RuvC is a bacterial crossover junction endodeoxyribonuclease, the enzyme that cleaves Holliday junctions during homologous recombination. The site considered here comprises a strand, the loop that follows it and a neighbouring helix rich in acidic residues.

Target sequence: MKNGPRNSQKQARRILGIDPGLATTGLGLIEADERRQLTVLEWLTISTAAGLPLSDRLEEIRKDLLTYLQEHRPDLAVVERLFFSTNVKTAFDVAQVRGVILLTLAEQGIACLEPNPLTLKSCITGDGRADKRQMQDMLCRILDLKEIPKPDDAADALALAVFGAMQQQGLGIEGRA

Starting design, a 70-residue minibinder: DDAEFAYRARRTLQFLKRQKSVGGMTEALREKFEALLERIRARLARGGMSEKDRILLEHLVEVIEEQLRQ

Structure prediction before any mutation:
């Protein structure tokens, strides 16, 4: 019958990069086909109003993210691991948003990679100490973009998505998945 | 009610932003952003909503204006 194995071909994978932020969370969705070509599907930001209580802002982020995940169903998500900065308030805000994001991904059964900044930069540019322009230039080359998307949160999210795709391609050795 | 209006406006805005990311800011898309902006501003002008809903709607105005400037 027609239910034969002709549909066993490996499908393109959708990878979602998420750049957490209380005011602005970046989302970047790419598709990696079986020939290791990367296509940008879309990017956007989730914004929240600074005048609202934290719990309301986190709720907005969760609702928007959940809706997005249910609609697009990525195969893999990538969220940068938090490192402390000199701005303690910003670090707390990011950590709280990251917690909501990670919980939402877990509830949806979506696997998540959490690169640190050094690993992300090394993967994208070959230089763990790459600056923002170097990252964005390489990202445009990898994704065949004429210019990097604005705002920077969306571009950062796309870089995370590219990281996820490259890790799967670089780890394409069978038995390691 | 005002919470439902704010929720739907937020969802519409996210849909339009996704369309912009895919196909750029076409004239038709710009008109949709402007129509949403007008609806939100009209609701704000009537007043009589909670402070939370007003803050939410004012935030959406700012986001839409930024999208139109890009």
């Amino acid at each position: 019958m027609k239910n034969g194995p002709r549909n066993s071909q490996k499908q393109a994978r959708r990878i979602l990069g998420i750049d957490p932020g209380l005011a602005t969370t970046g989302l970047g969705l790419i598709e990696a086909d079986e020939r290791r070509q990367l296509t940008v599907l879309e990017w956007l930001t989730i914004s929240t109003a600074a005048g609202l209580p934290l719990s309301d802002r986190l709720e907005e982020i969760r609702k928007d993210l959940l809706t997005y995940l249910q609609e697009h169903r990525p195969d893999l998500a990538v969220v940068e691991r938090l490192f402390f900065s000199t701005n303690v308030k910003t670090a707390f805000d990011v950590a709280q948003v990251r917690g909501v994001i990670l919980l939402t991904l877990a509830e949806q059964g979506i696997a998540c990679l959490e690169p640190n900044p050094l690993t992300l930069k090394s993967c994208i540019t070959g230089d763990g100490r790459a600056d923002k322009r170097q990252m964005q230039d390489m990202l445009c080359r990898i994704l065949d973009l004429k210019e990097i998307p604005k705002p920077d949160d969306a571009a950062d999210a796309l870089a995370l998505a590219v990281f996820g795709a490259m890790q799967q391609q670089g780890l394409g050795i069978e038995g390691r998945a | 009610d005002d919470a439902e209006f704010a929720y739907r406006a937020r969802r519409t805005l996210q849909f339009l932003k996704r369309q912009k990311s895919v196909g750029g800011m076409t004239e038709a898309l710009r008109e949709k952003f402007e129509a949403l902006l007008e609806r939100i501003r009209a609701r704000l002008a009537r007043g009589g909503m909670s402070e939370k809903d007003r803050i939410l709607l004012e935030h959406l105005v700012e986001v839409i204006e930024e999208q139109l400037r890009q």

The target's strand runs from Leu41 to Ser47, its loop includes Gly51 and Leu52, and its helix presents Asp56, Glu60, Asp64 and Glu71. Helix 1 of the binder meets the strand and the acidic helix, while helix 3 lies mainly against the loop. All structures and binding outcomes described here are computational predictions, not measurements. Each trial edits the current lead, meaning the best design so far, and is compared with it.

## Trial 1

Arg10Tyr/Leu56His gives a poorer predicted binder than the starting design. Binder Arg10, on helix 1, forms salt bridges with target Glu60 and Asp64 and a hydrogen bond to the Ser47 backbone, while binder Leu56, on helix 3, rests against target Leu52. Tyrosine cannot supply the positive charge, a plausible cost, but the variant has no reliable modelled placement and the edits cannot be separated.

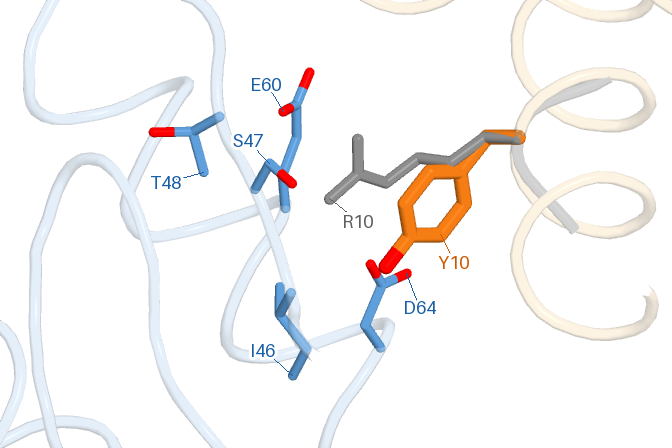
Arg10Tyr overlaid on the earlier design's pose, with the old side chain in gray, the new one in orange and target residues, including Ser47, Glu60 and Asp64, in blue. The close-ups each come from a single predicted structure, whose polar contacts are dashed; the text goes by what most predictions agree on, which may be fewer bonds.

## Trial 2

With Ile55Thr, predicted binding is weaker. Binder Ile55, on helix 3, lies against Gly51 and Leu52 of the target loop. The threonine's contacts are uncertain, but a smaller, more polar side chain probably covers this nonpolar patch less well.

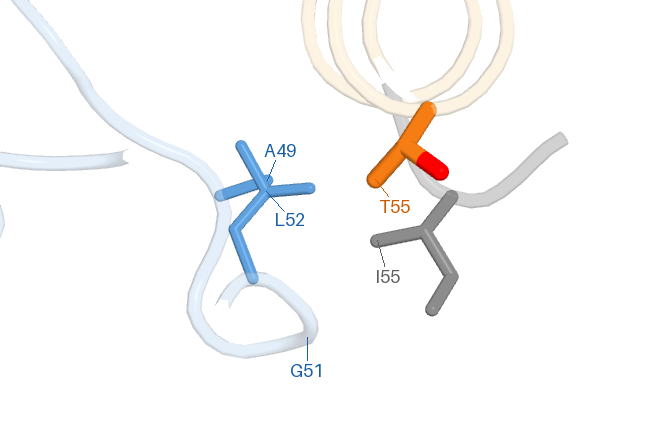
Ile55Thr beside target Ala49, Gly51 and Leu52.

## Trial 3

Arg10Tyr/Arg18Glu/Ile55Lys weakens predicted binding. Binder Arg18, on helix 1, pairs with target Glu42 and Glu71, touches Leu44 and hydrogen bonds to His72. The edits remove two arginines from an acidic surface, put a carboxylate in place of one and bring a charge to the nonpolar loop patch. Any of these could contribute, and the variant cannot be placed with confidence.

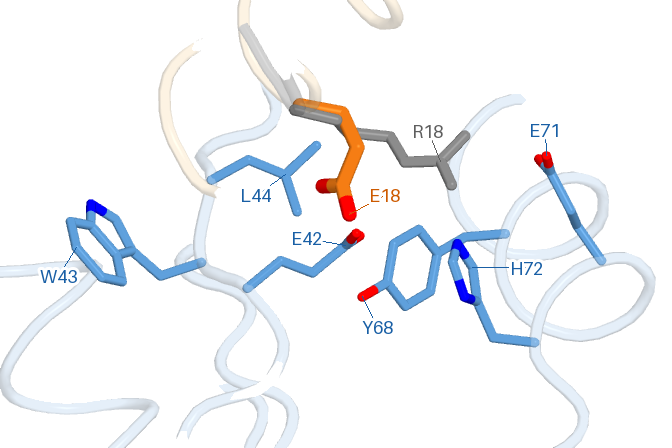
Arg18Glu superimposed on the earlier pose, near target Glu42, Leu44, Glu71 and His72.

## Trial 4

The Leu56Gln variant is a poorer predicted binder. The binder's leucine makes a hydrophobic contact with target Leu52, and polar glutamine may not compensate for it in this sequence background. How the new side chain sits is unresolved, so this explanation is tentative.

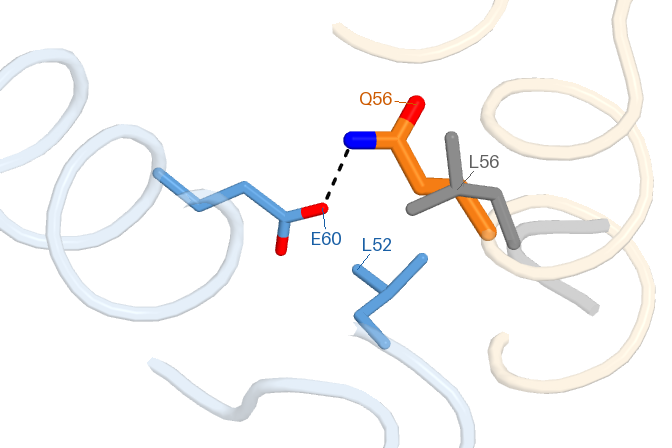
Leu56Gln with target Leu52 and Glu60.

## Trial 5

Gln14His/Ile55Leu/Ile64Ala yields weaker predicted binding, and the starting design remains the current lead. Binder Gln14, on helix 1, hydrogen bonds to target Asp64, and binder Ile55 covers the loop patch. Binder Ile64, on helix 3, has no persistent target contact, so shortening it might act through the binder's own fold. Without a dependable structure of the variant complex, the loss cannot be traced to one edit.

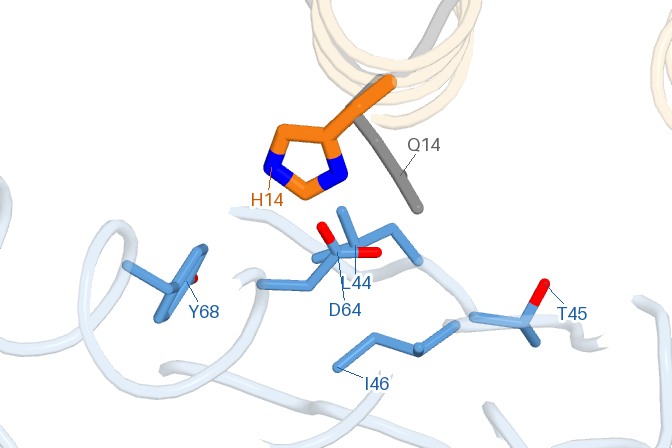
Gln14His overlaid on the earlier pose, among target Leu44, Ile46, Asp64 and Tyr68.

## Trial 6

Gln14His/Lys17Gln produces a far better predicted binder, which becomes the current lead. At binder position 14, the hydrogen bond to target Asp64 gives way to a histidine nestled against both Leu44 and Asp64. One turn along helix 1, Lys17 hydrogen bonds to the backbone and side chain of target Thr45; its replacement, Gln17, keeps the backbone bond and adds contact with target Leu44. Binder Ser21 also gains contact with target Glu42.

Both new side chains thus reach target Leu44, suggesting a benefit from covering this hydrophobic residue with groups that also suit its polar neighbours. Neither edit can be credited alone.

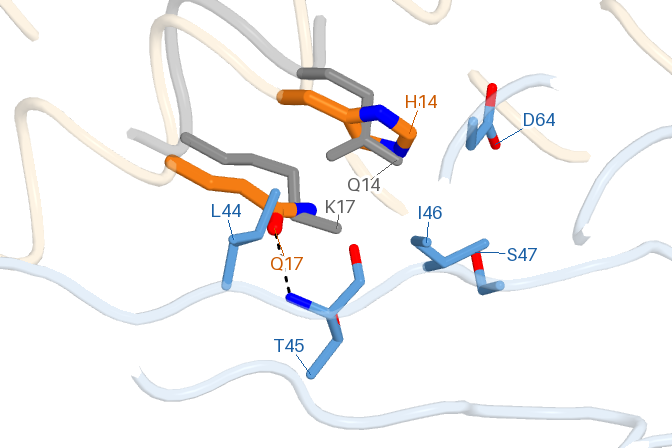
Gln14His/Lys17Gln facing target Leu44, Thr45 and Asp64.

## Trial 7

After Arg10Asn, predicted binding is far weaker. In the current lead, the arginine links the target's Ser47 backbone to Glu60 and Asp64. Asparagine is neutral and probably too short to span strand and helix. Although the new contacts cannot be assigned, this single edit shows directly how much the prediction depends on position 10.

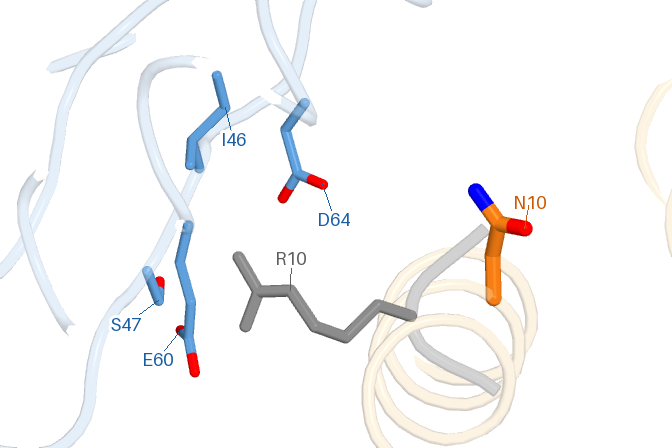
Arg10Asn near target Ile46, Ser47, Glu60 and Asp64.

## Trial 8

Arg18Thr/Ile55Thr makes a far poorer predicted binder, with no well-defined position on the target. Threonine cannot reproduce the salt bridges from binder Arg18 to target Glu42 and Glu71, and it offers less nonpolar surface than isoleucine to target Gly51 and Leu52. Ile55Thr is unfavourable alone in trial 2, so the share due to position 18 is unknown.

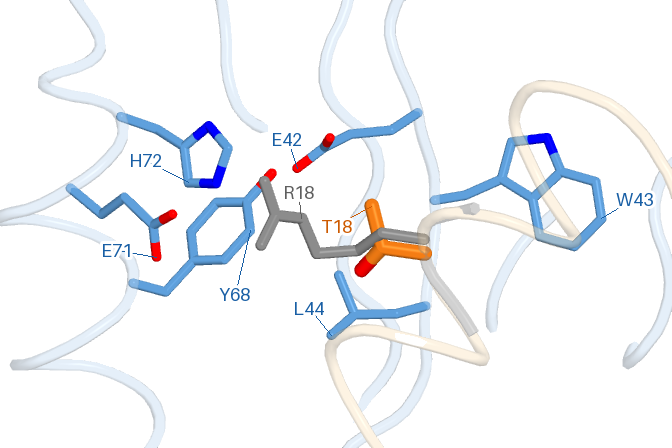
Arg18Thr laid over the earlier pose, beside target Glu42, Leu44, Glu71 and His72.

## Trial 9

For Ser21Trp/Ile55Leu/Leu56His, predicted binding is much weaker. Binder Ser21, on helix 1, sits close against target Glu42 and Trp43 and hydrogen bonds to the Trp43 backbone. Tryptophan lacks the hydroxyl and may crowd the strand, while the other edits alter side chains that touch target Leu52. The modelled complex is too uncertain to distinguish these effects.

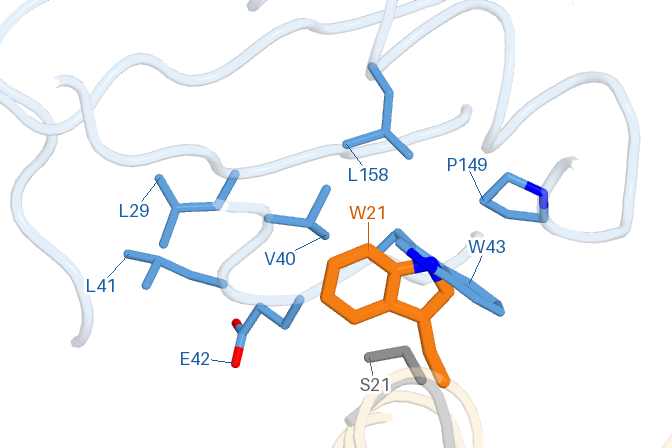
Ser21Trp superimposed on the earlier pose, with target residues including Leu41, Glu42 and Trp43.

## Trial 10

Tyr7Trp strengthens predicted binding and is carried forward. On binder helix 1, Tyr7 lies against target Lys63 and hydrogen bonds to Thr67. Tryptophan keeps the former contact and loses the latter. Its larger ring may cover the lysine's aliphatic stem better, but the contacts alone do not explain the gain.

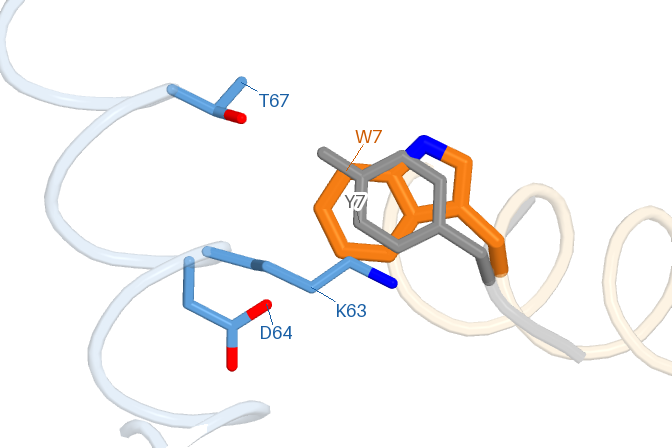
Tyr7Trp alongside target Lys63, Asp64 and Thr67.

## Trial 11

The Arg10His/His14Ser/His59Trp variant is a far poorer predicted binder. The edits replace the arginine that pairs with target Glu60 and Asp64, the ring that covers target Leu44, and binder His59 on helix 3, which hydrogen bonds to target Ser47 and lies along Thr48 and Ala49. No trustworthy arrangement emerges. Loss of the arginine may be sufficient, given trial 7, so the other edits cannot be judged individually.

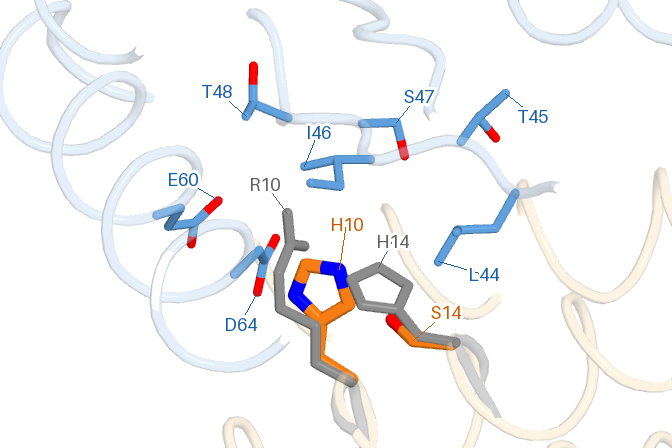
Arg10His/His14Ser overlaid on the earlier pose, near target Leu44, Ser47, Glu60 and Asp64.

## Trial 12

Arg10Asn/His59Leu leaves predicted binding far weaker. Both original side chains hydrogen bond to target Ser47, which a leucine side chain cannot do, and asparagine lacks the charge to pair with the acidic helix. The variant's contacts are undetermined, but the outcome agrees with that of Arg10Asn alone.

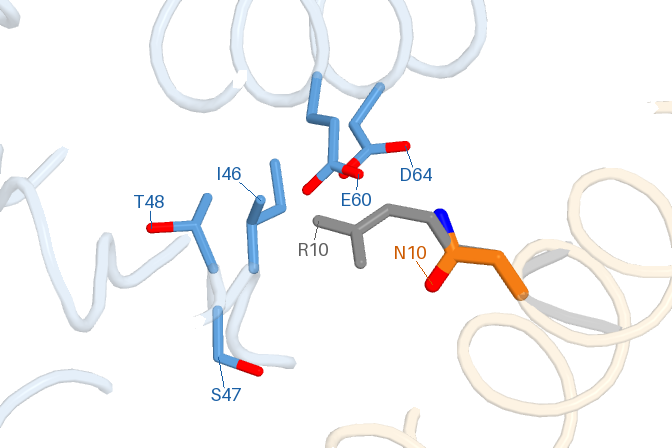
Arg10Asn laid over the earlier pose, with target Ser47, Thr48, Glu60 and Asp64.

## Trial 13

With Gln17Arg/Lys52Val, the design is a much poorer predicted binder. Binder Gln17 touches target Leu44 and, in the current lead, hydrogen bonds to both the backbone and side chain of Thr45. Binder Lys52, on helix 3, forms a salt bridge with target Asp56. Valine cannot keep that bridge, and arginine may be too long to fit against the strand, though there is no reliable geometry to show which matters more.

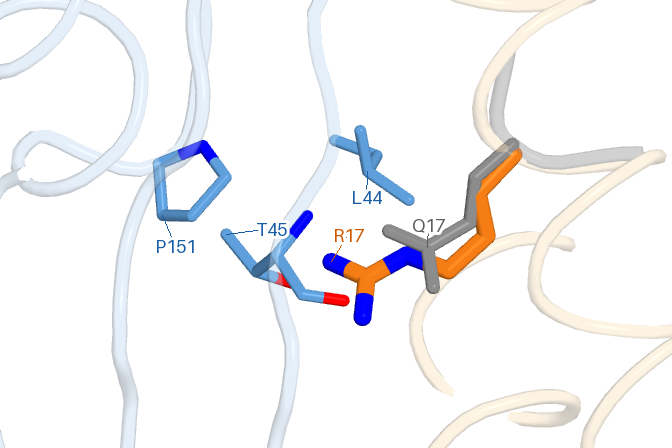
Gln17Arg superimposed on the earlier pose, beside target Leu44, Thr45 and Pro151.

## Trial 14

Ala9Ser/Arg39Glu/Leu56Gln gives a better predicted binder, and all three edits enter the current lead. Binder Gln56 retains the leucine's contact with target Leu52 and adds a hydrogen bond to Glu60. Binder positions 9, on helix 1, and 39, on helix 2, make no lasting target contact before or after. Elsewhere, the salt bridge to target Glu71 passes from binder Arg18 to Arg11, and binder Arg10 loses close packing against target Asp64 while keeping their salt bridge.

The new hydrogen bond is an appealing explanation, but Leu56Gln alone weakens predicted binding in trial 4. Its effect may depend on the edits adopted since, or the accompanying edits may help indirectly.

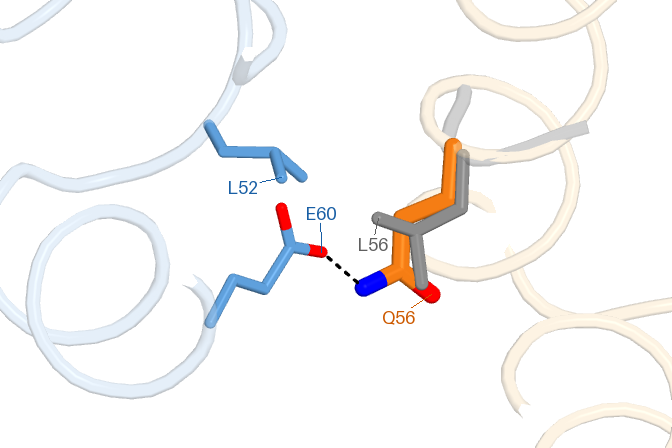
Leu56Gln near target Leu52 and Glu60.

## Trial 15

Trp7Gln/Arg18Ser/Val22Asn leaves predicted binding essentially unchanged and is not adopted. Binder Trp7 now rests on target Lys63 and Asp64, whereas glutamine only grazes Lys63. At binder position 18, serine gives up contacts with target Leu44 and His72 and exchanges the Glu42 salt bridge for a hydrogen bond. Binder Val22 scarcely reaches target Leu41 and Glu42, but asparagine hydrogen bonds to the Leu41 backbone. The new bonds may offset the losses, or the two large side chains may matter less than their contacts suggest.

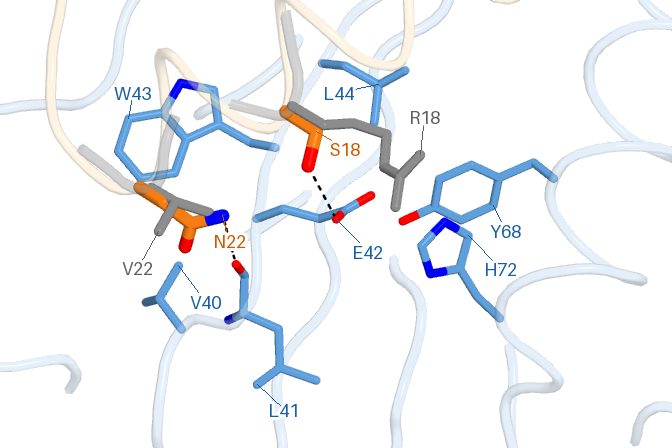
Arg18Ser/Val22Asn with target Leu41, Glu42, Leu44 and His72.

## Trial 16

Arg8Ser/Ile40Val/Met49Gln is a comparable predicted binder, so the current lead stands. These binder positions lie in helix 1, helix 2 and a loop, respectively. None engages the target consistently with either side chain, which fits the neutral outcome.

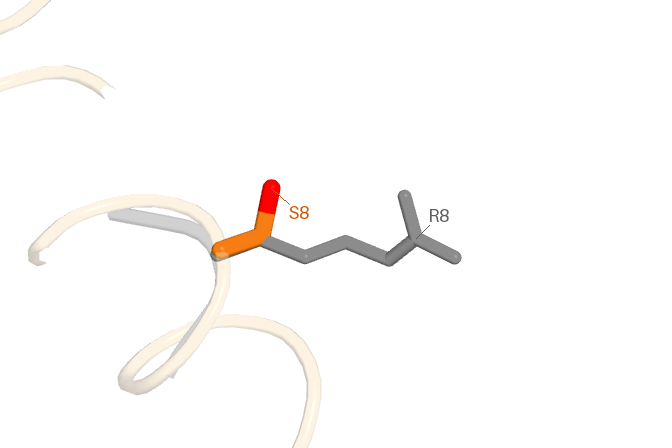
Arg8Ser, with no target residue near enough to be drawn.

## Final design and interface preferences

The best design is that of trial 14, a far better predicted binder than the start, with a confidently modelled interface. It carries Tyr7Trp/Ala9Ser/Gln14His/Lys17Gln/Arg39Glu/Leu56Gln.

Final sequence: DDAEFAWRSRRTLHFLQRQKSVGGMTEALREKFEALLEEIRARLARGGMSEKDRIQLEHLVEVIEEQLRQ

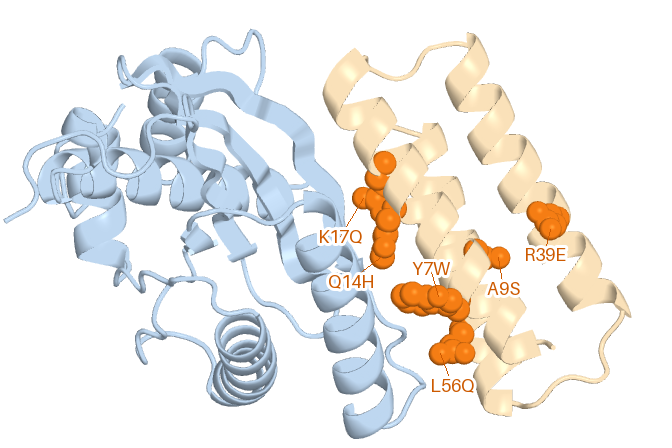
The final complex, with the target in pale blue, the binder in pale orange and side chains that differ from the start as orange spheres.

The predictions favour a binder whose helix 1 ties the target's strand to its acidic helix. The clearest preference is a long, positive side chain at binder position 10, where arginine reaches target Ser47, Glu60 and Asp64. Binder His14 and Gln17 are favoured as a pair, covering target Leu44 while keeping hydrogen bonds to Thr45, and the small binder Ser21 fits against the target's Trp43 backbone. Tryptophan is preferred to tyrosine at position 7, although it and Arg18 can be replaced with little predicted change when Val22Asn accompanies them.

On binder helix 3, nonpolar Ile55 is preferred to threonine against target Gly51 and Leu52. Binder Lys52 and His59 provide partners for target Asp56 and Ser47, though neither is tested alone, and the merit of glutamine at position 56 appears to depend on context. The predictions argue most directly against a short, neutral residue at position 10 or a small, polar one at 55. From combined edits only, they also suggest caution with bulkier side chains at 17, 21 and 59, and with removing the charge at 52.